# Antibody Fv variants against Cmr5

The target is the CRISPR type III-B/RAMP module-associated protein Cmr5 from Pseudomonadota.

Target sequence: MNHRIRTQHYAQTAYPLVAAIKHSPIEAKYRTLALAYPTMIMQAGLAQAVGFLIAKGGEEHRKLLQHLATLLLGKDDTQKLHEDVLKADLRRYQYLTRQSLDATAWLKRYTQALLGSPNNTAGEHR

Starting Fv, numbered sequentially along each chain: VH: EVQLVQSGAEVKKPGSSVKVSCKASGGSSENVIVSWVRQAPGQGLEWMGGIVPFAGIANYAQKFQGRVTITADESTSTAYMELSSLRSEDTAVYYCARFSNGPDGRRIWGQGTLVTVSS VL: NFMLTQPHSVSESPGKTVTISCTRSSGSITSKYVYWYQQRPGSAPTTVIYRNSERPSGVPDRFSGSIDSSSNSASLTISGLKTEDEADYYCQSFDSSGVYEVFGGGTKLTVL

Backbone model:
């Protein structure tokens, strides 16, 4: 799959994933997490970013990890995603990192468009 | 505060089409889902569909699939709903609505557009 | 696909309290927020409750919303009823995908 076709796939797949968060109790927490997550990957690396979601274990953390697994693997198998990240050699790890950044950039874009507002003081920003 | 202003009332013949506009004015944010809801005389509110304007992604209630087309023009902050193959039972008030992006999450409604389908 | 079922009508005297129910037929009522709209004759709907229990500014605090997960229902409660509360009331929620909307059938509130 060339880069342009893969980008269209991420956009088409990410939209329904983020839309499903709208109007749910985790909306504000998922928004805060999804807006920050691409930067977390860039700053801490993919393995630490995935480990963070597993370790925190909140509903929003589990949902974002499921979304990443769906975008990268075509299914919400978060255990498989974690294993792939841990077992990757350098070349595969760099590939998974690039794909995760591209996929989570679309989650972030739809999050900005569909979930909450910058002045949503009713929700917590954690 | 955002206001939704809809196009004026229309009288249509069976088998024709109608296109209702919904313009957002005042307030902020042009990246908000716009929904279309109708109300036949003496009846309840019925969701027809909605659009994500920046992505051009529209979703439709199964009842209207194939007859309704929802579009948006971001440059004019206007959404459109077109209903084809009109029947007398399509006589209704048609509303557009969107959720606020402000500090409260209220839904903002247009004033409604009466479409009368009569032979 | 699910339905939101409301009573067709309710009535109560001024100063009293009324509760309008909204029961979800399948899937959990807690999975998506419930919204409540008031519609006076000849007017567009307006929001009286958002996100289950929040009031927009300008809506009196005698309006309240709640969720009962055991009955899979939402409720709108109006205390201290006034004659201007006479209207149609609709609940609304979303399917699990977040894109499809479902409205309740509406409840006519009469204040006598």
């Amino acid at each position: 799959m060339n880069h342009r076709i893969r980008t269209q796939h991420y956009a088409q797949t990410a939209y329904p994933l983020v839309a499903a968060i709208k109007h749910s109790p985790i909306e504000a927490k998922y928004r805060t997490l999804a807006l920050a997550y691409p930067t977390m990957i860039m700053q801490a690396g993919l393995a630490q970013a995935v480990g963070f979601l597993i370790a925190k274990g909140g509903e929003e953390h589990r949902k974002l990890l499921q979304h990443l697994a769906t975008l990268l693997l075509g299914k919400d198998d978060t255990q498989k995603l974690h294993e792939d990240v841990l077992k990757a050699d350098l070349r595969r790890y760099q590939y998974l990192t690039r794909q995760s950044l591209d996929a989570t950039a679309w989650l972030k874009r739809y999050t900005q468009a569909l979930l909450g507002s910058p002045n949503n003081t009713a929700g917590e920003h954690r | 505060e955002v206001q939704l202003v809809q196009s004026g009332a229309e009288v249509k013949k069976p088998g024709s089409s109608v296109k209702v506009s919904c313009k957002a004015s005042g307030g902020s944010s042009e990246n908000v889902i716009v929904s279309w809801v109708r109300q036949a005389p003496g009846q309840g509110l019925e969701w027809m569909g909605g659009i994500v304007p920046f992505a051009g992604i529209a979703n439709y209630a199964q009842k209207f699939q194939g007859r309704v087309t929802i579009t948006a023009d971001e440059s004019t902050s206007t959404a459109y709903m077109e209903l084809s193959s009109l029947r007398s039972e399509d006589t209704a008030v048609y509303y557009c609505a969107r959720f606020s992006n402000g500090p409260d999450g209220r839904r903002i409604w247009g004033q409604g557009t009466l479409v009368t389908v009569s032979s | 696909n699910f339905m939101l079922t409301q009573p067709h009508s309710v009535s109560e005297s001024p100063g009293k309290t009324v509760t309008i129910s909204c029961t979800r037929s399948s899937g959990s009522i807690t999975s998506k927020y419930v919204y409540w709209y008031q519609q006076r004759p000849g007017s567009a709907p307006t929001t009286v409750i958002y996100r289950n229990s929040e009031r927009p500014s300008g809506v009196p605090d005698r309006f309240s919303g709640s969720i009962d997960s055991s009955s899979n229902s939402a409720s709108l409660t109006i205390s201290g009823l006034k004659t201007e509360d006479e209207a149609d009331y609709y609940c609304q929620s979303f399917d699990s995908s977040g894109v499809y909307e479902v409205f309740g059938g509406g409840t006519k509130l009469t204040v006598l």

All structures and outcomes here are computed predictions, not measurements, and may not reflect real binding.

## Step 1: Light-chain Ser96Gly

Light-chain Ser96, in CDR-L3, only grazes target Ala20. Computed against the starting design, Ser96Gly is positive for binding and becomes the running best.

Glycine still grazes Ala20, but the pose shifts and light-chain Tyr35 stops packing against target His23. The contacts do not explain the gain; added backbone freedom may help the loop settle.

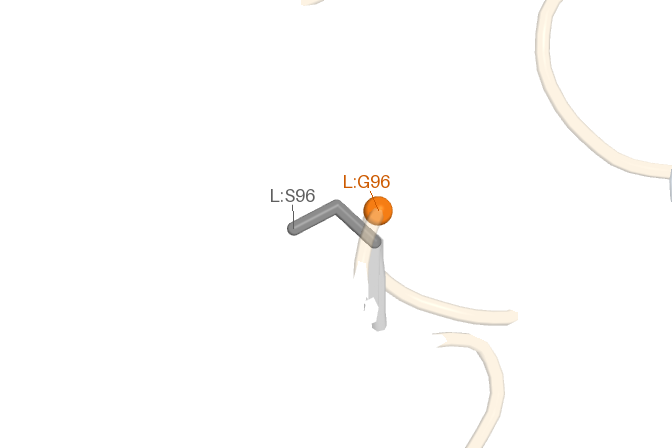
Light-chain Ser96Gly, with no target residue near enough to draw; close-ups show old side chains gray, new ones orange and target residues blue. Each close-up shows one of several predicted models, with close polar atoms joined by dashes; the text follows the consensus of the predictions, so the two can differ.

## Step 2: Light-chain Gly96Ile + Ser97Met

Light-chain Gly96 grazes target Ala20, while Ser97 shares a backbone hydrogen bond with it. The pair is a large predicted loss for binding and is dropped.

The complex can no longer be placed with confidence. Bulkier residues may distort CDR-L3, though neither mutation is isolated.

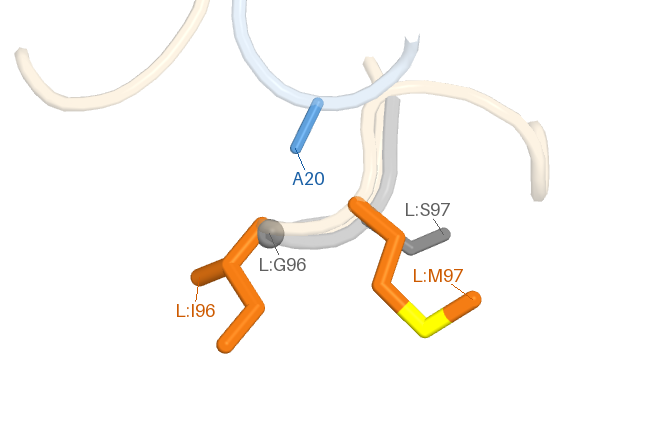
Light-chain Gly96Ile + Ser97Met with target Ala20.

## Step 3: Heavy-chain Asn31Gly + Phe54Val

Heavy-chain Asn31 (CDR-H1) brushes target Ala113, and Phe54 (CDR-H2) rests against it. Following these mutations, the Fv is predicted to bind more strongly, and both carry forward.

In a shifted pose, the Gly31 backbone hydrogen-bonds to target Lys22 and the Gln112 backbone, while Val54 retains the Ala113 contact. Heavy-chain Glu30 gains a salt bridge to target Arg31, heavy-chain Ile33 meets target Lys22, and heavy-chain Val52 leaves target Tyr15. The smaller residues probably allow a closer approach.

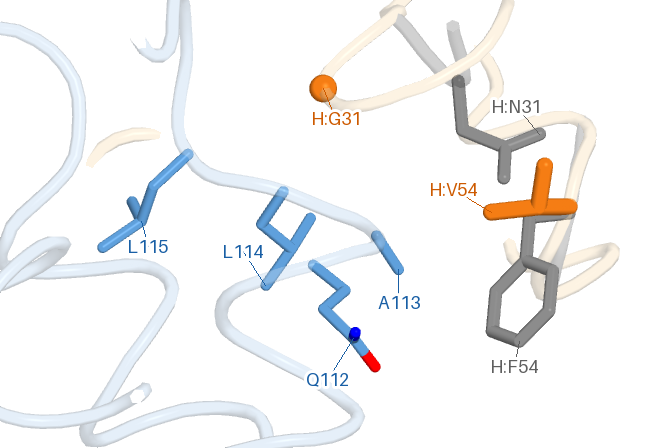
Heavy-chain Asn31Gly + Phe54Val with target Gln112 to Leu115, the old binder overlaid on the new pose.

## Step 4: Heavy-chain Phe99Asn

Heavy-chain Phe99, in CDR-H3, lies against target His23. Applied to the running best, Phe99Asn is modelled as binding-neutral and is not kept.

Asn99 only skims target Lys22, and light-chain Tyr35 loses its hydrogen bond to His23. New packing of heavy-chain Glu30 against target Gln112 may compensate.

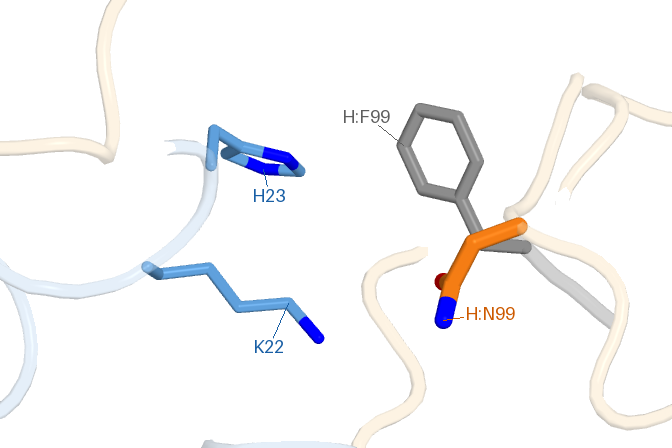
Heavy-chain Phe99Asn with target Lys22 and His23.

## Step 5: Heavy-chain Gly102Gln + light-chain Glu54His

Heavy-chain Gly102 (CDR-H3) grazes target Asn119; light-chain Glu54 (CDR-L2) has no consistent target contact. Under these mutations, predicted affinity does not move, and the running best stands.

Gln102 remains marginal and His54 unengaged, suggesting that both positions are peripheral.

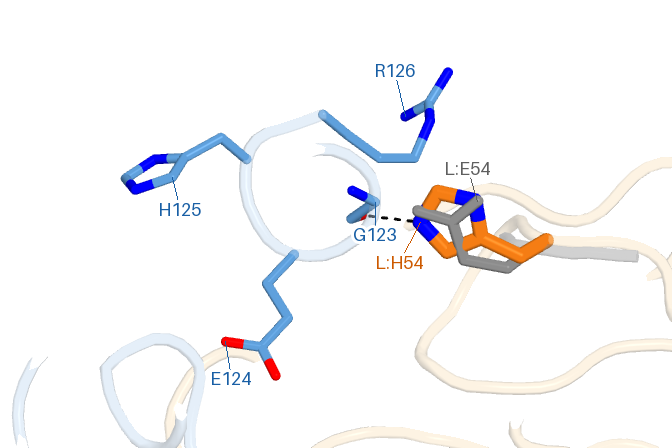
Light-chain Glu54His with target Gly123 to Arg126.

## Step 6: Light-chain Gly98Leu

Light-chain Gly98, in CDR-L3, lightly contacts target Ala19, Ala20, Lys22 and His23. Computed against the running best, Gly98Leu is negative for binding and is discarded.

Leu98 brushes target Pro16 and light-chain Val99 settles against Ala19, but light-chain Ser97 loses its backbone bond to Ala20. Accommodating leucine probably reshapes the loop.

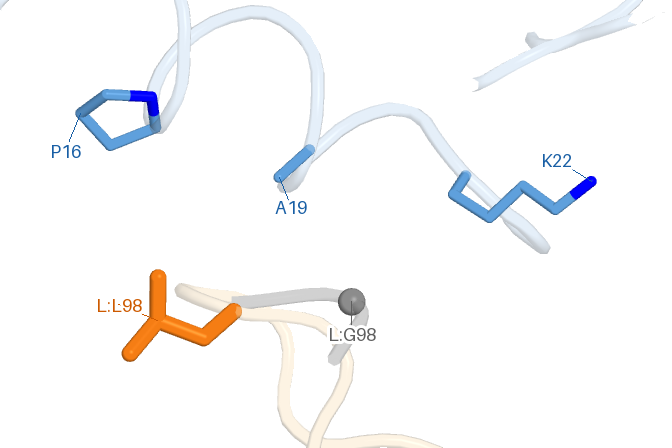
Light-chain Gly98Leu with target Pro16, Ala19 and Lys22.

## Step 7: Light-chain Ser31Glu + Glu54Asn

Light-chain Ser31 (CDR-L1) skims target Ser24 and Pro25, while Glu54 has no stable target partner. The pair is a predicted non-event for binding and is not retained.

Contacts are unchanged, so the charges added and removed probably face solvent.

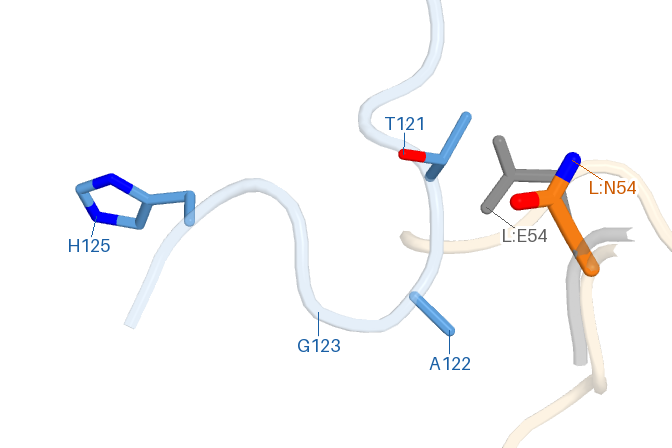
Light-chain Glu54Asn with target Thr121, Ala122, Gly123 and His125.

## Step 8: Heavy-chain Gly102His

Heavy-chain Gly102 makes only glancing contact with target Asn119. Following Gly102His, the Fv is expected to bind about as strongly as before, so glycine stays.

Histidine finds no lasting partner, again suggesting a position outside the main interface.

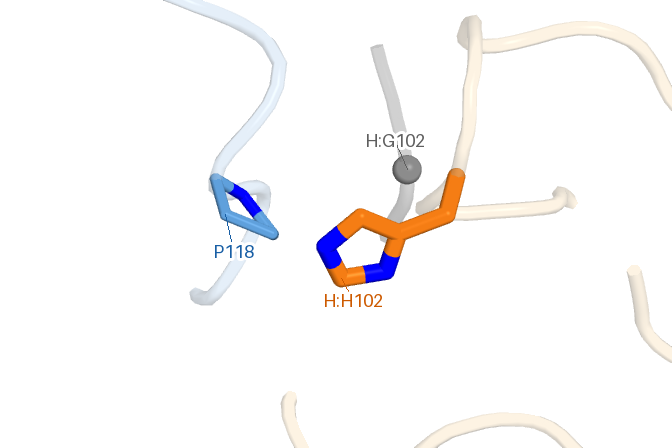
Heavy-chain Gly102His with target Pro118.

## Step 9: Heavy-chain Ile33Tyr

Heavy-chain Ile33, in CDR-H1, packs against target Lys22. Applied to the running best, Ile33Tyr strongly disfavors predicted binding and is dropped.

The pose shifts, leaving Tyr33 without a consistent contact. Heavy-chain Glu30 loses its salt bridge to target Arg31, and heavy-chain Gly31 its hydrogen bond to Lys22. The ring is probably too large for the space isoleucine fills.

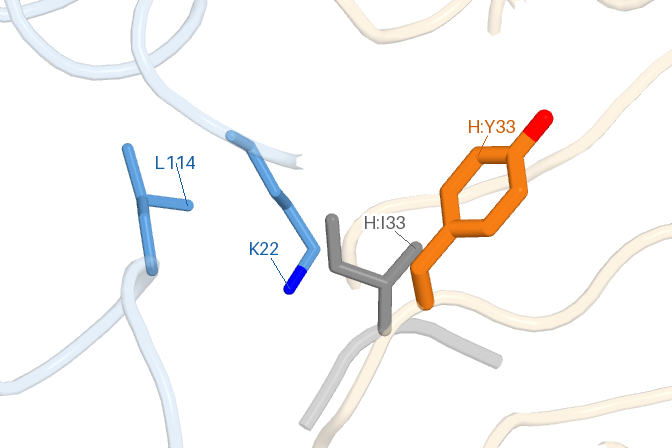
Heavy-chain Ile33Tyr with target Lys22 and Leu114.

## Step 10: Light-chain Ser97Trp

Light-chain Ser97 bonds backbone to backbone with target Ala20. Under Ser97Trp, computed affinity moves downward, so serine stays.

Trp97 keeps that bond and packs against target Pro16, while heavy-chain Asn59 gains a hydrogen bond to target Tyr15. These added contacts do not explain the decline; the bulky indole may strain the loop.

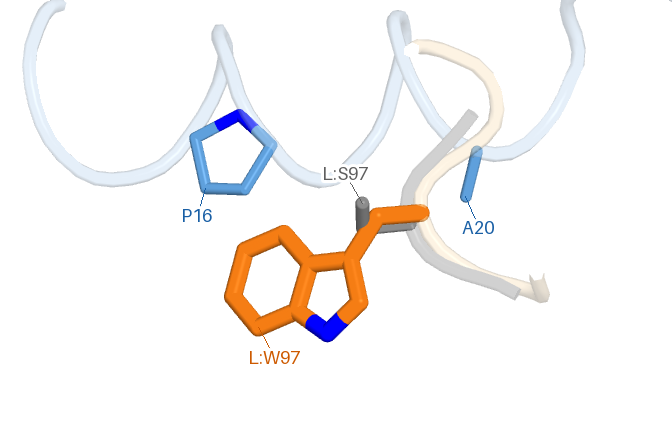
Light-chain Ser97Trp with target Pro16 and Ala20.

## Step 11: Heavy-chain Phe99Tyr + light-chain Lys32Gln

Heavy-chain Phe99 rests on target His23. Light-chain Lys32 (CDR-L1) hydrogen-bonds to the target backbone at Ala20 and Lys22 and lies along His23 and Ser24. Computed against the running best, the pair is strongly negative for binding and is discarded.

No reliable pose emerges. Shorter, uncharged glutamine may miss the backbone bonds, or the tyrosine hydroxyl may crowd His23; the effects cannot be separated.

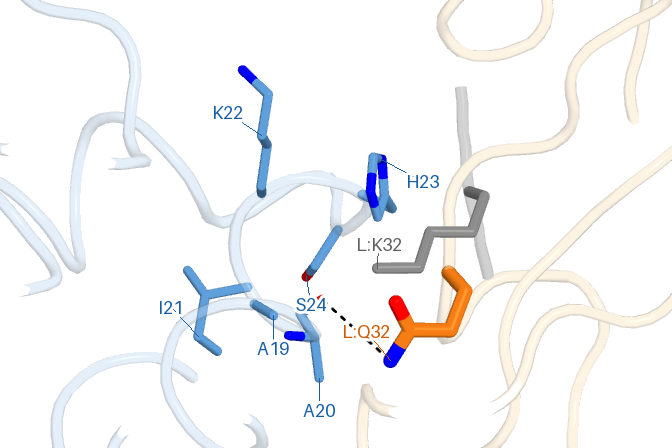
Light-chain Lys32Gln with target Ala19 to Ser24.

## Step 12: Heavy-chain Glu30Tyr + Ala55Leu

Heavy-chain Glu30 (CDR-H1) forms a salt bridge with target Arg31, while heavy-chain Ala55 (CDR-H2) makes no sustained contact. The pair is a predicted gain for binding and joins the running best.

Tyr30 gives up the salt bridge and only brushes target Gln112, Ala113 and Gly116. Leu55 nestles against the target's helical residues Tyr15, Tyr110, Ala113 and Leu114. Covering this hydrophobic patch plausibly outweighs the lost charge pair, although neither mutation is tested alone.

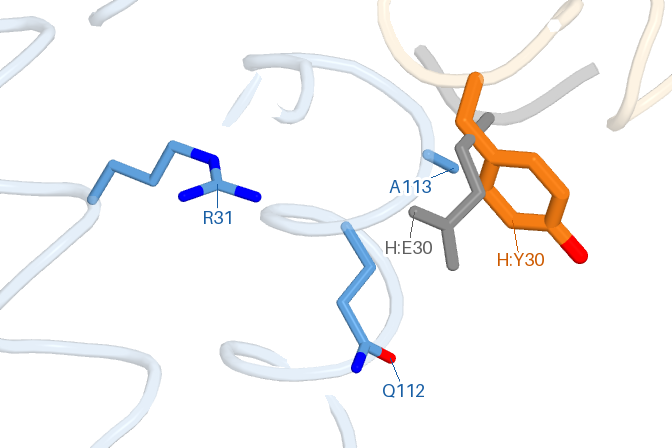
Heavy-chain Glu30Tyr with target Arg31, Gln112 and Ala113.

## Step 13: Heavy-chain Asn101Ser + light-chain Lys32Tyr

Heavy-chain Asn101 (CDR-H3) grazes target Ser117. Light-chain Lys32 bonds to the backbone of target Ala20 and Lys22 and contacts His23 and Ser24. Following these mutations, predicted binding is about as strong as before, and neither is kept.

The Ser101 backbone hydrogen-bonds to target Asn119. Tyr32 loses the Lys22 bond, keeps the Ala20 bond and packs against Ala20, His23 and Ser24, apparently filling much of lysine's role.

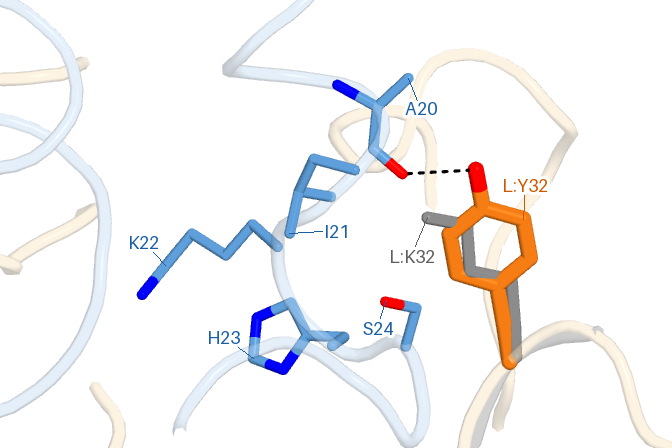
Light-chain Lys32Tyr with target Ala20 to Ser24.

## Step 14: Light-chain Tyr33Phe + Ser97Ala

Light-chain Tyr33 (CDR-L1) covers target His23, Ser24 and Pro25 and shares a backbone bond with His23; light-chain Ser97 shares one with target Ala20. Applied to the running best, the pair is modelled as binding-neutral and is not adopted.

Phe33 preserves these contacts, so the tyrosine hydroxyl appears dispensable. Ala97 merely skims target Ala19 and Ala20, suggesting that its lost backbone bond is not essential.

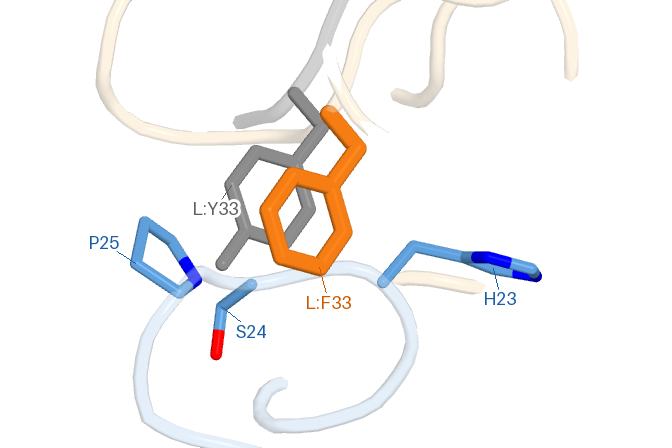
Light-chain Tyr33Phe with target His23, Ser24 and Pro25.

## Step 15: Heavy-chain Gly31Asn + light-chain Phe94Tyr

The heavy-chain Gly31 backbone now bonds to target Lys22 and the Ala113 backbone; light-chain Phe94 (CDR-L3) rests on target His23. Under these mutations, predicted affinity moves downward, and both are dropped.

Tyr94 adds a hydrogen bond to His23 and heavy-chain Tyr30 packs against target Gln112. However, Asn31 trades its backbone bonds for glancing contacts, and heavy-chain Val54 leaves Ala113. Losing glycine is the likelier cause, consistent with step 3, but is not isolated.

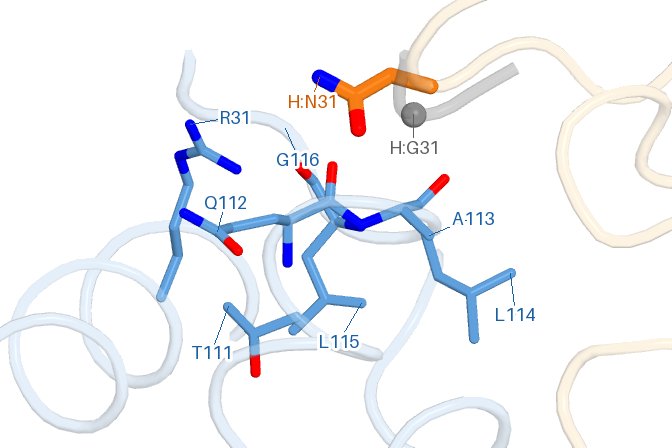
Heavy-chain Gly31Asn with target Arg31 and Thr111 to Gly116.

## Final design and target preferences

The best design, from step 12, carries light-chain Ser96Gly and heavy-chain Glu30Tyr + Asn31Gly + Phe54Val + Ala55Leu. It is predicted to bind far better than the start, with a confidently modelled interface.

Final sequence: VH: EVQLVQSGAEVKKPGSSVKVSCKASGGSSYGVIVSWVRQAPGQGLEWMGGIVPVLGIANYAQKFQGRVTITADESTSTAYMELSSLRSEDTAVYYCARFSNGPDGRRIWGQGTLVTVSS VL: NFMLTQPHSVSESPGKTVTISCTRSSGSITSKYVYWYQQRPGSAPTTVIYRNSERPSGVPDRFSGSIDSSSNSASLTISGLKTEDEADYYCQSFDGSGVYEVFGGGTKLTVL

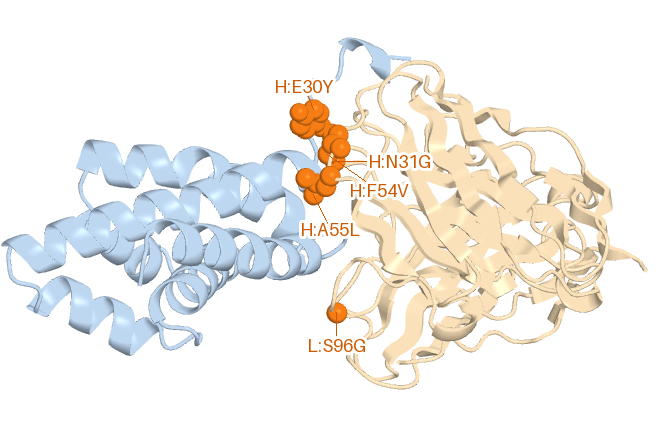
The final complex, with the target pale blue, the binder pale orange and side chains differing from the start as orange spheres.

On the target's helical patch of Tyr15, Tyr110, Ala113 and Leu114, the predictions favor aliphatic side chains: heavy-chain Val52, Val54, Leu55 and Ile57. Beside target Lys22, they favor heavy-chain Gly31 for backbone bonding and Ile33 for compact packing.

Along target Ala20 to Pro25, they favor a long hydrogen-bond donor at light-chain 32 (lysine or tyrosine) and an aromatic ring at light-chain 33. Light-chain Tyr35 and Phe94 and heavy-chain Phe99 surround target His23, though the last tolerates asparagine.

The predictions disfavor bulky replacements at light-chain 96 to 98, tyrosine at heavy-chain 33, and heavy-chain Phe99Tyr combined with light-chain Lys32Gln. Peripheral mutations change little, and added bulk appears favorable mainly where it meets uncovered hydrophobic surface.